Nanobody design against a plant OB domain protein

The target is a cell division control protein 24 OB domain-containing protein from Pentapetalae, and the sequence may represent just one of its domains. The binder is a nanobody of 113 residues. All structures and binding effects described here are computed, and none is measured.

Target sequence: MQKILAWSDKFLAWHFGRALKTLLKLQGIGVRMEEICRVWLDQIEHCHVNTRFSHAVCGHFANETPCGFKCNFCHCNCDAEVMRTFHLKITIADESTKIFAWCTGQTATELLQISPDEFNVLSEEEQVMYPSSLESERFMVAILNCKRQGYGAGEDPTLENEGVSWEITRALKCE

Starting design: QVQLVESGGGLVQPGRSLRLSCAASGYTGSIRYAAWYRQAPGKQRELVASIINSRFLTYADSVKGRFTISRDNGKNTVYLQMNSLKPEDTAVYYCNVGIREYWGQGTQVTVSS

Predicted complex (target, then binder):
Amino acid sequence: MQKILAWSDKFLAWHFGRALKTLLKLQGIGVRMEEICRVWLDQIEHCHVNTRFSHAVCGHFANETPCGFKCNFCHCNCDAEVMRTFHLKITIADESTKIFAWCTGQTATELLQISPDEFNVLSEEEQVMYPSSLESERFMVAILNCKRQGYGAGEDPTLENEGVSWEITRALKCE
Amino acid sequence: QVQLVESGGGLVQPGRSLRLSCAASGYTGSIRYAAWYRQAPGKQRELVASIINSRFLTYADSVKGRFTISRDNGKNTVYLQMNSLKPEDTAVYYCNVGIREYWGQGTQVTVSS
């Protein structure tokens, strides 16, 4: 009872009582609009799981220098405290269709069910195949229609400037 | 506290089999990552086999086809079945549960004629 109620309460707060949409129904939602879908990971062999260092305070990328880490946004001294964070590009699917999406940070950690530090110490073979170990899992995800960064009036319109970019902004493992 | 106890090691002749067991006491929840490492005298500890989410198995090239990792979450136990043993397999074998998180004390496997 306690676990079921906590999971149900977390789920209800997580999606705010909104109806679930199929991935196919995402077509046509407005830019910056978000919908909740129940999905699984698909086309695992094409997924890209990367990690990099981010500034622990503000979350922006931190570059390693000979004297320490420097945040690209804060322009702090070479003493930035950093954490390893995920950058994930992956195909998600439901019964209706598949979409290619990206996510970062805590959301990617929740989706992958492994911390970035843990992932980084896996062998290369283990890292490449890790997403396959999740193929039976199901997730609730919030998916945002966002414009590609860098789209502008002065750029060549034949580039991918008109593409829809799907971001997974929240994830919760079902079960 | 979590404690890992390996067993099943020993002295065997080449071509024989051994089954190593690793019992994880005090571990709460399902084991999501388990592995066997080994360390021969004068060498670095190396990954022998791993199992991730009860599903994805990896093996060192030198043991593929001869060794099988498995586990029983009902008993929180991890196994390594070692067939067709060679003198090169002689080492102390260590159980790891959780990615480099918990380690056993090791069990000696010696393969000699």

The site is a largely helical stretch of the target from Q113 to E137, with K173 on a nearby strand. It mixes hydrophobic residues (I114, V121, L122, M129, Y130) with glutamates (E118, E125, E126). Numbering is sequential along each chain rather than by an antibody scheme, and all changes are in the binder.

The first variant changes I to V at position 52, N to Q at 53 and R to F at 55, all in CDR2. I52 rests against target E126 and Y130, N53 hydrogen-bonds to target S133, and R55 only grazes the target. The variant is predicted to bind more loosely than the starting design. It has no reliable pose, so contacts cannot show which change matters.

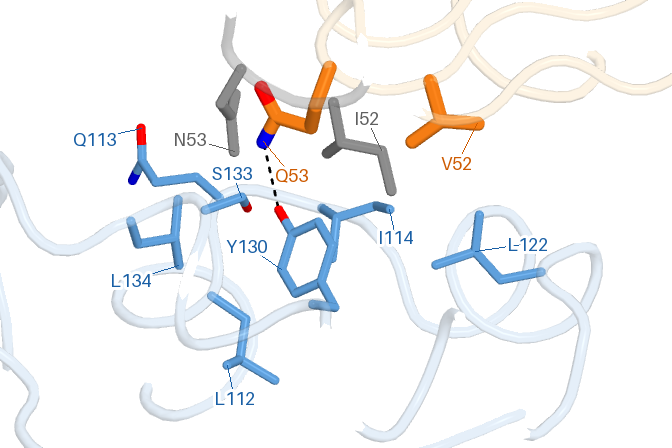
N to Q at 53 and I to V at 52 near target Y130, S133 and L134, with old side chains gray, new ones orange and target residues blue. Each close-up shows one of several predicted models, with close polar atoms joined by dashes; the description keeps to bonds found in a majority of the models.

The next variant changes S to G at position 50, F to L at 56 and I to V at 99. S50 hydrogen-bonds to target E126, F56 lies on M129, and I99 in CDR3 meets I114, E118, V121 and L122. With these changes, the binder is expected to underperform the starting design. Its placement is uncertain, and the loss of the serine hydroxyl or the phenyl ring may contribute.

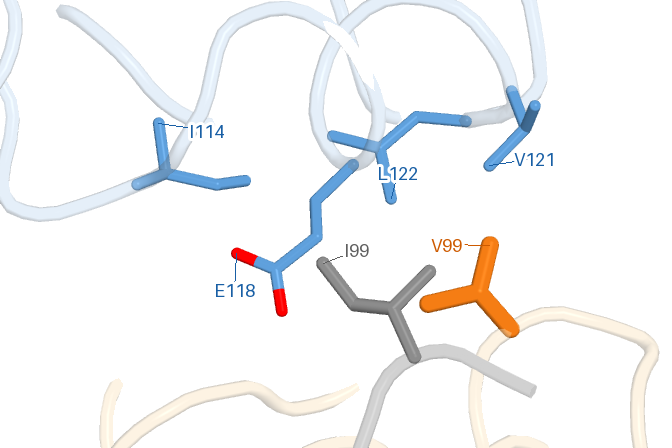
I to V at 99 beside target I114, E118, V121 and L122.

Another variant changes R to K at position 55, L to T at 57 and E to K at 101. R55 brushes target S132, S133 and E135, while the other two make no lasting contact. The prediction is enhanced binding, and this becomes the best design so far. K55 settles against target S133, and T57 and K101 make no lasting contact. Replacing a negative charge with a positive one plausibly suits this acidic site, though no change is isolated.

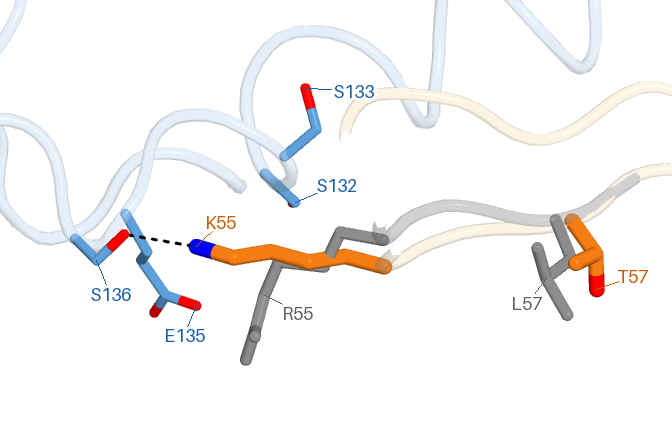
R to K at 55 and L to T at 57 near target S132, S133 and E135.

Next come Y to M at position 33, in CDR1, and F to R at 56. Y33 touches target L122 and hydrogen-bonds to E126, and F56 covers M129, S132 and S133. Grafting these onto the best design so far greatly loosens its predicted grip. No dependable pose emerges. Methionine cannot replace the tyrosine's hydrogen bond, and arginine probably suits M129 poorly.

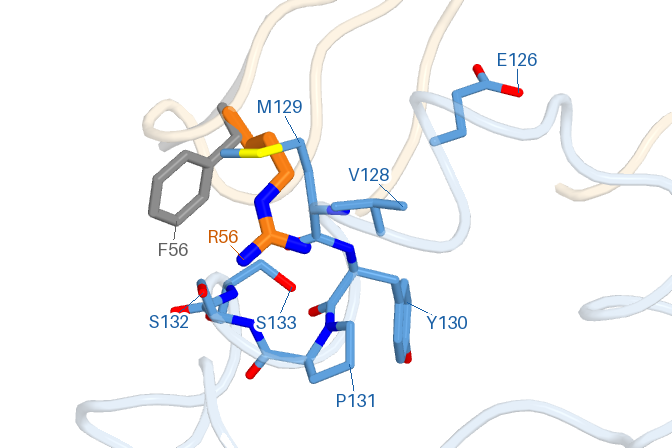
F to R at 56, overlaid on the earlier pose, near target M129, S132 and S133.

The following variant changes R to W at position 32 and Y to N at 33. R32 leans on target Q113 near the like charge of K173, and Y33 spans L122 and E126. The computed verdict is much worse binding. The complex is poorly defined. Asparagine may be too short to do the tyrosine's work, or tryptophan too bulky.

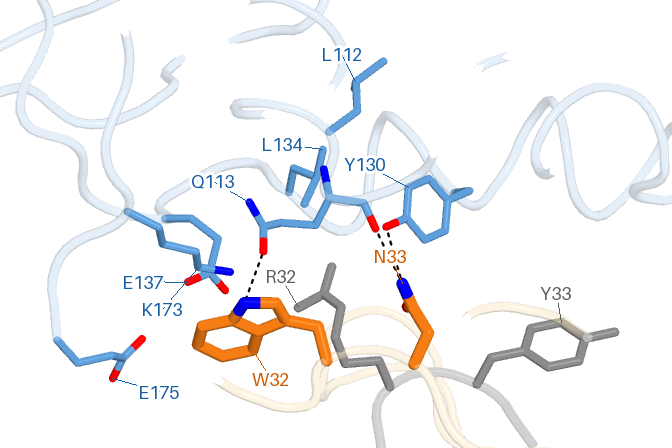
R to W at 32 and Y to N at 33 near target Q113, Y130 and K173.

A further variant changes F to L at position 56, T to E at 58 and I to P at 99. F56 covers target M129, S132 and S133, T58 adjoins E125 and E126, and I99 meets I114, E118 and L122. The binder is likely looser than the best design so far. L56 keeps only M129, and P99 trades I114 for V121. E58 hydrogen-bonds to target S123 but sits close to E125 and E126, which probably repel it. Binder Y33 also loses its bond to target E126.

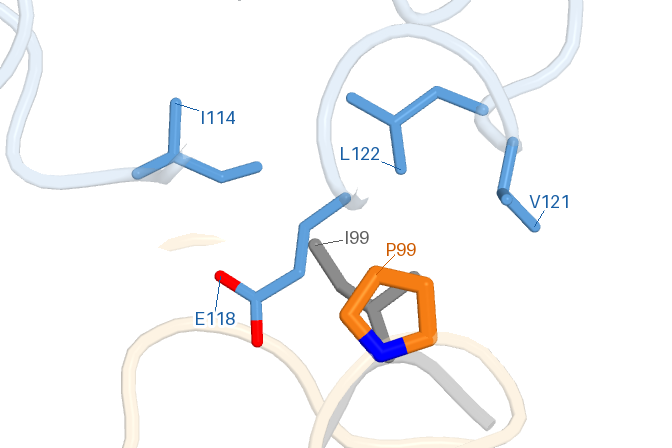
I to P at 99 beside target I114, E118, V121 and L122.

The same contacts of F56 and I99 are at stake with F to G at position 56 and I to D at 99. With this pair, the binder is expected to fall far short of the best design so far. It cannot be placed with confidence. Glycine removes the ring, and aspartate would bring a negative charge to a hydrophobic patch beside target E118.

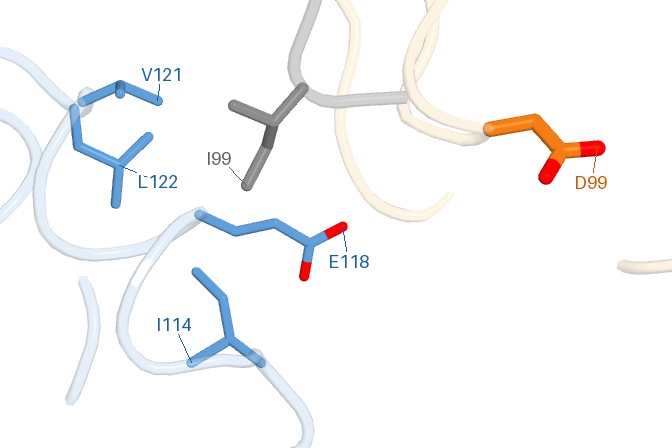
I to D at 99, overlaid on the earlier pose, beside target I114, E118, V121 and L122.

The next pair is R to I at position 32 and I to V at 99. R32 touches target Q113 close to K173, and I99 meets I114, E118 and L122. The prediction is greatly enhanced binding, and both changes are carried forward. I32 keeps Q113 and adds Y130, while V99 retains the same three partners. Binder N53 now hydrogen-bonds to target E137 and the backbone of S133. Exchanging a repelled charge for hydrophobic contact is a plausible cause, though the pair is not separated. Valine's presence in the second variant's predicted loss shows how little a combined result says about one change.

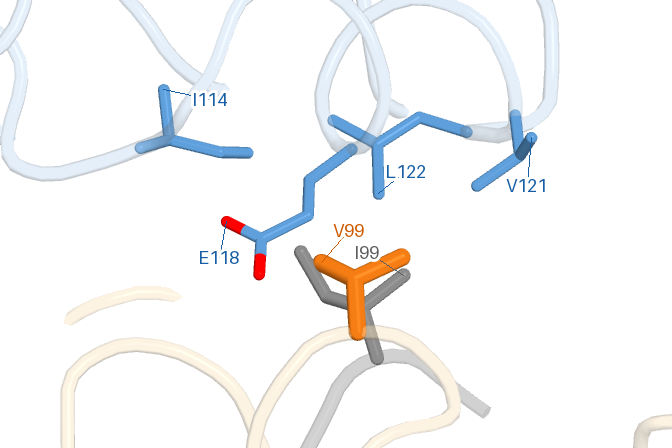
I to V at 99 among target I114, E118, V121 and L122.

Another variant changes Y to V at position 33, S to P at 50 and V to R at 99. Y33 and S50 both hydrogen-bond to target E126, and V99 occupies the patch around L122. Adding these changes is predicted to loosen the grip severely. No trustworthy pose results. Both donors to E126 are gone, and arginine may not fit the hydrophobic patch.

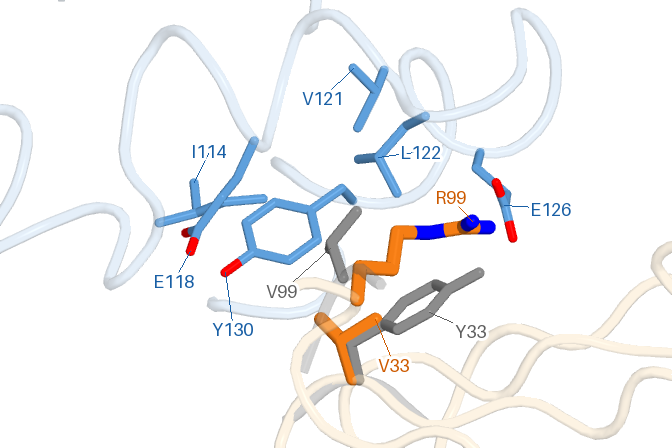
V to R at 99 and Y to V at 33, overlaid on the earlier pose, near target E118, L122 and E126.

Next are F to Q at position 56 and K to N at 101. F56 covers target M129, S132 and S133, and K101 by now forms a salt bridge with E118. The modelled verdict is much worse binding. The pose is unresolved, but losing the aromatic surface, the charge pair or both could account for this.

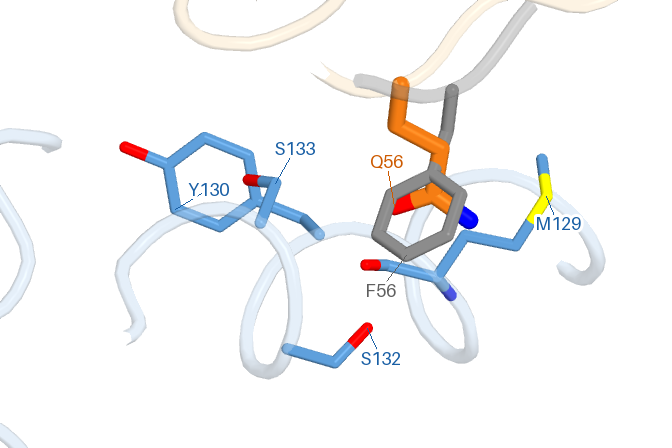
F to Q at 56 near target M129, S132 and S133.

The following variant changes S to R at position 30 and Y to H at 33. S30 grazes target K173, and Y33 engages L122 and E126. The binder is likely looser than the best design so far. Yet R30 gains a hydrogen bond to target Q113 and a salt bridge with E137, and H33 keeps L122 and the bond to E126. Although binder T58 loses target M129, the contacts do not readily explain the result.

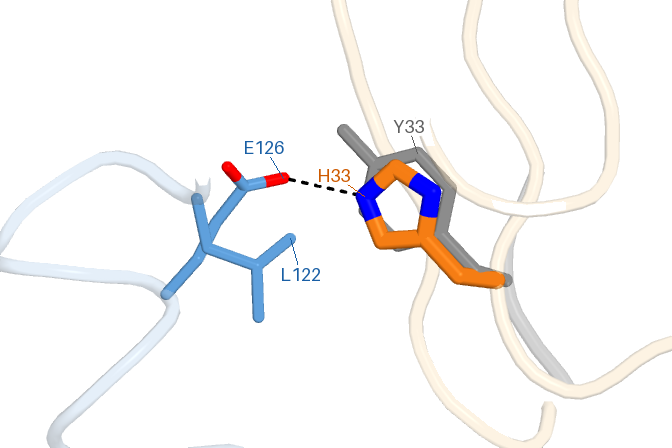
Y to H at 33 beside target L122 and E126.

A further pair is Y to L at position 33 and V to I at 99. Y33 holds target L122 and E126, and V99 meets I114, E118 and L122. With both included, the binder is expected to underperform by a wide margin. L33 touches only target Y130, binder S50 loses its bond to E126, and T58 loses E125 and M129. I99 keeps its partners and adds V121, so the lost bonds to E126 seem the likelier cause.

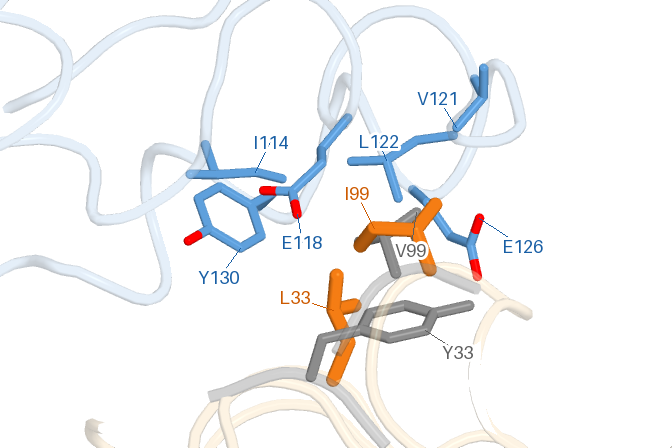
V to I at 99 and Y to L at 33 near target V121, L122, E126 and Y130.

Another variant changes I to R at position 32, K to R at 55 and F to Y at 56. I32 contacts target Q113 and Y130, K55 hydrogen-bonds to the backbone of S133 and E135, and F56 covers M129, S132 and S133. The prediction is sharply reduced binding. R32 bonds to Q113 and pairs with E137, but gives up Y130 and again approaches K173. R55 loses the backbone bonds, binder N53 loses E137, and Y56 keeps M129 and S133. The losses apparently outweigh the new salt bridge.

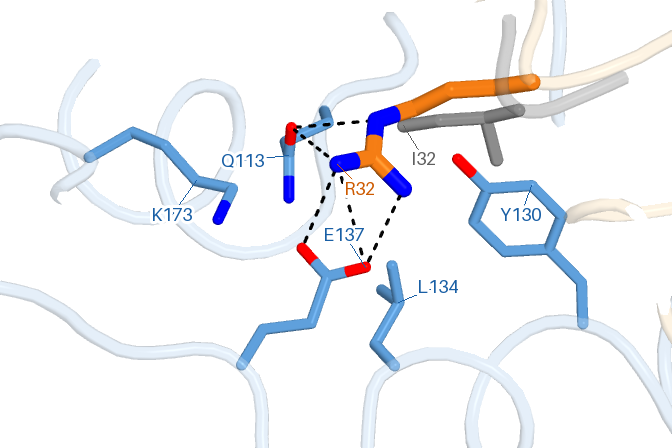
I to R at 32 near target Q113, Y130, E137 and K173.

Next come Y to W at position 33, I to V at 52 and T to D at 58. Y33 engages target L122 and E126, I52 rests against E126 and Y130, and T58 touches E125 and M129. Grafting these on greatly weakens the predicted grip. No convincing pose is found. Tryptophan lacks the hydroxyl, valine has less reach, and aspartate would face target E125, so any could contribute.

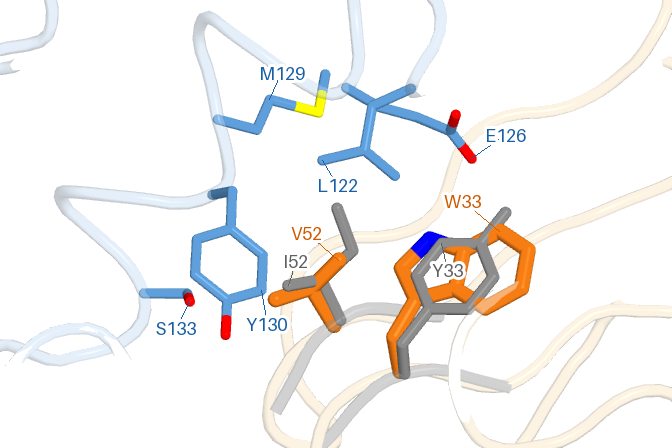
I to V at 52 and Y to W at 33, overlaid on the earlier pose, near target L122, E126 and Y130.

The following variant changes A to M at position 34 and R to T at 100. A34 has no persistent target contact, and R100 only skims target V121. The computed verdict is improved binding, and both changes are kept. T100 sits against E118 and V121, suggesting that a compact side chain fits better here. M34 makes no persistent contact, though an indirect effect is possible.

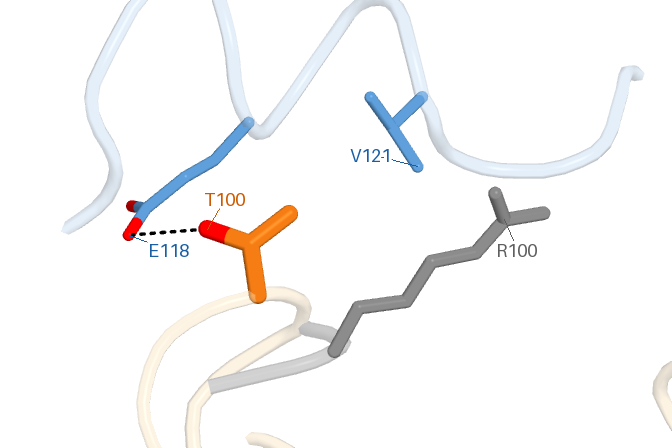
R to T at 100 beside target E118 and V121.

Another variant changes I to H at position 52, F to V at 56 and T to I at 100. I52 contacts target E126 and Y130, F56 contacts M129 and S133, and T100 contacts E118 and V121. The binder is likely far looser than the best design so far. Its position is uncertain, and poorer hydrophobic contact from CDR2 is one possible reason.

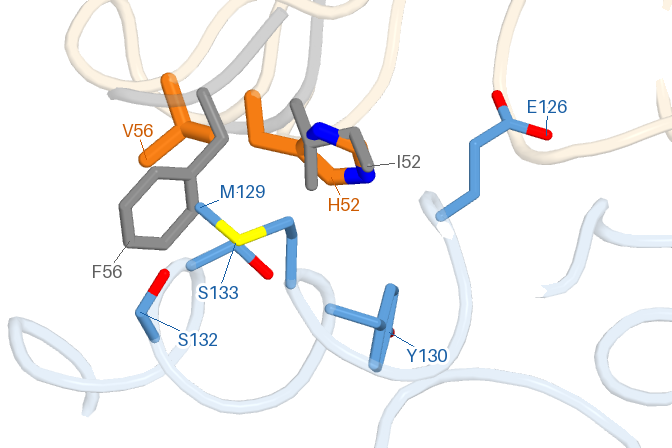
I to H at 52 and F to V at 56 near target E126, M129, Y130 and S133.

The overall best design differs from the start by I32, M34, K55, T57, V99, T100 and K101. It has a confidently modelled interface and is predicted to bind far better than the starting design.

Final design: QVQLVESGGGLVQPGRSLRLSCAASGYTGSIIYMAWYRQAPGKQRELVASIINSKFTTYADSVKGRFTISRDNGKNTVYLQMNSLKPEDTAVYYCNVGVTKYWGQGTQVTVSS

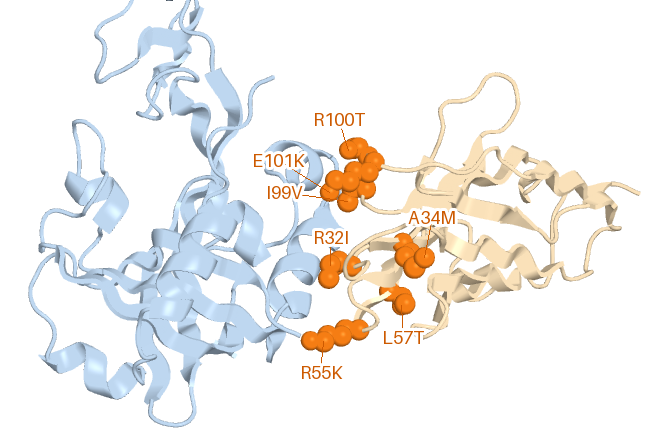
The whole final complex, with the target pale blue, the binder pale orange and side chains that differ from the start as orange spheres.

The predictions favor a binder that offers hydroxyls to target E126 from Y33 and S50, surrounded by hydrophobic contacts: I32 and I52 against target Y130, F56 against M129, and V99 against V121 and L122. At the edges, they favor N53 and K55 hydrogen-bonding to the target backbone around S133, a neutral T58 beside target E125, a compact T100, and K101 paired with target E118. They disfavor acidic side chains facing the target's glutamates, charges at binder position 99, and arginine at 32 near target K173. Every variant that replaces Y33, I52 or F56 is predicted to bind worse, although changes always come in groups, so each preference remains an inference.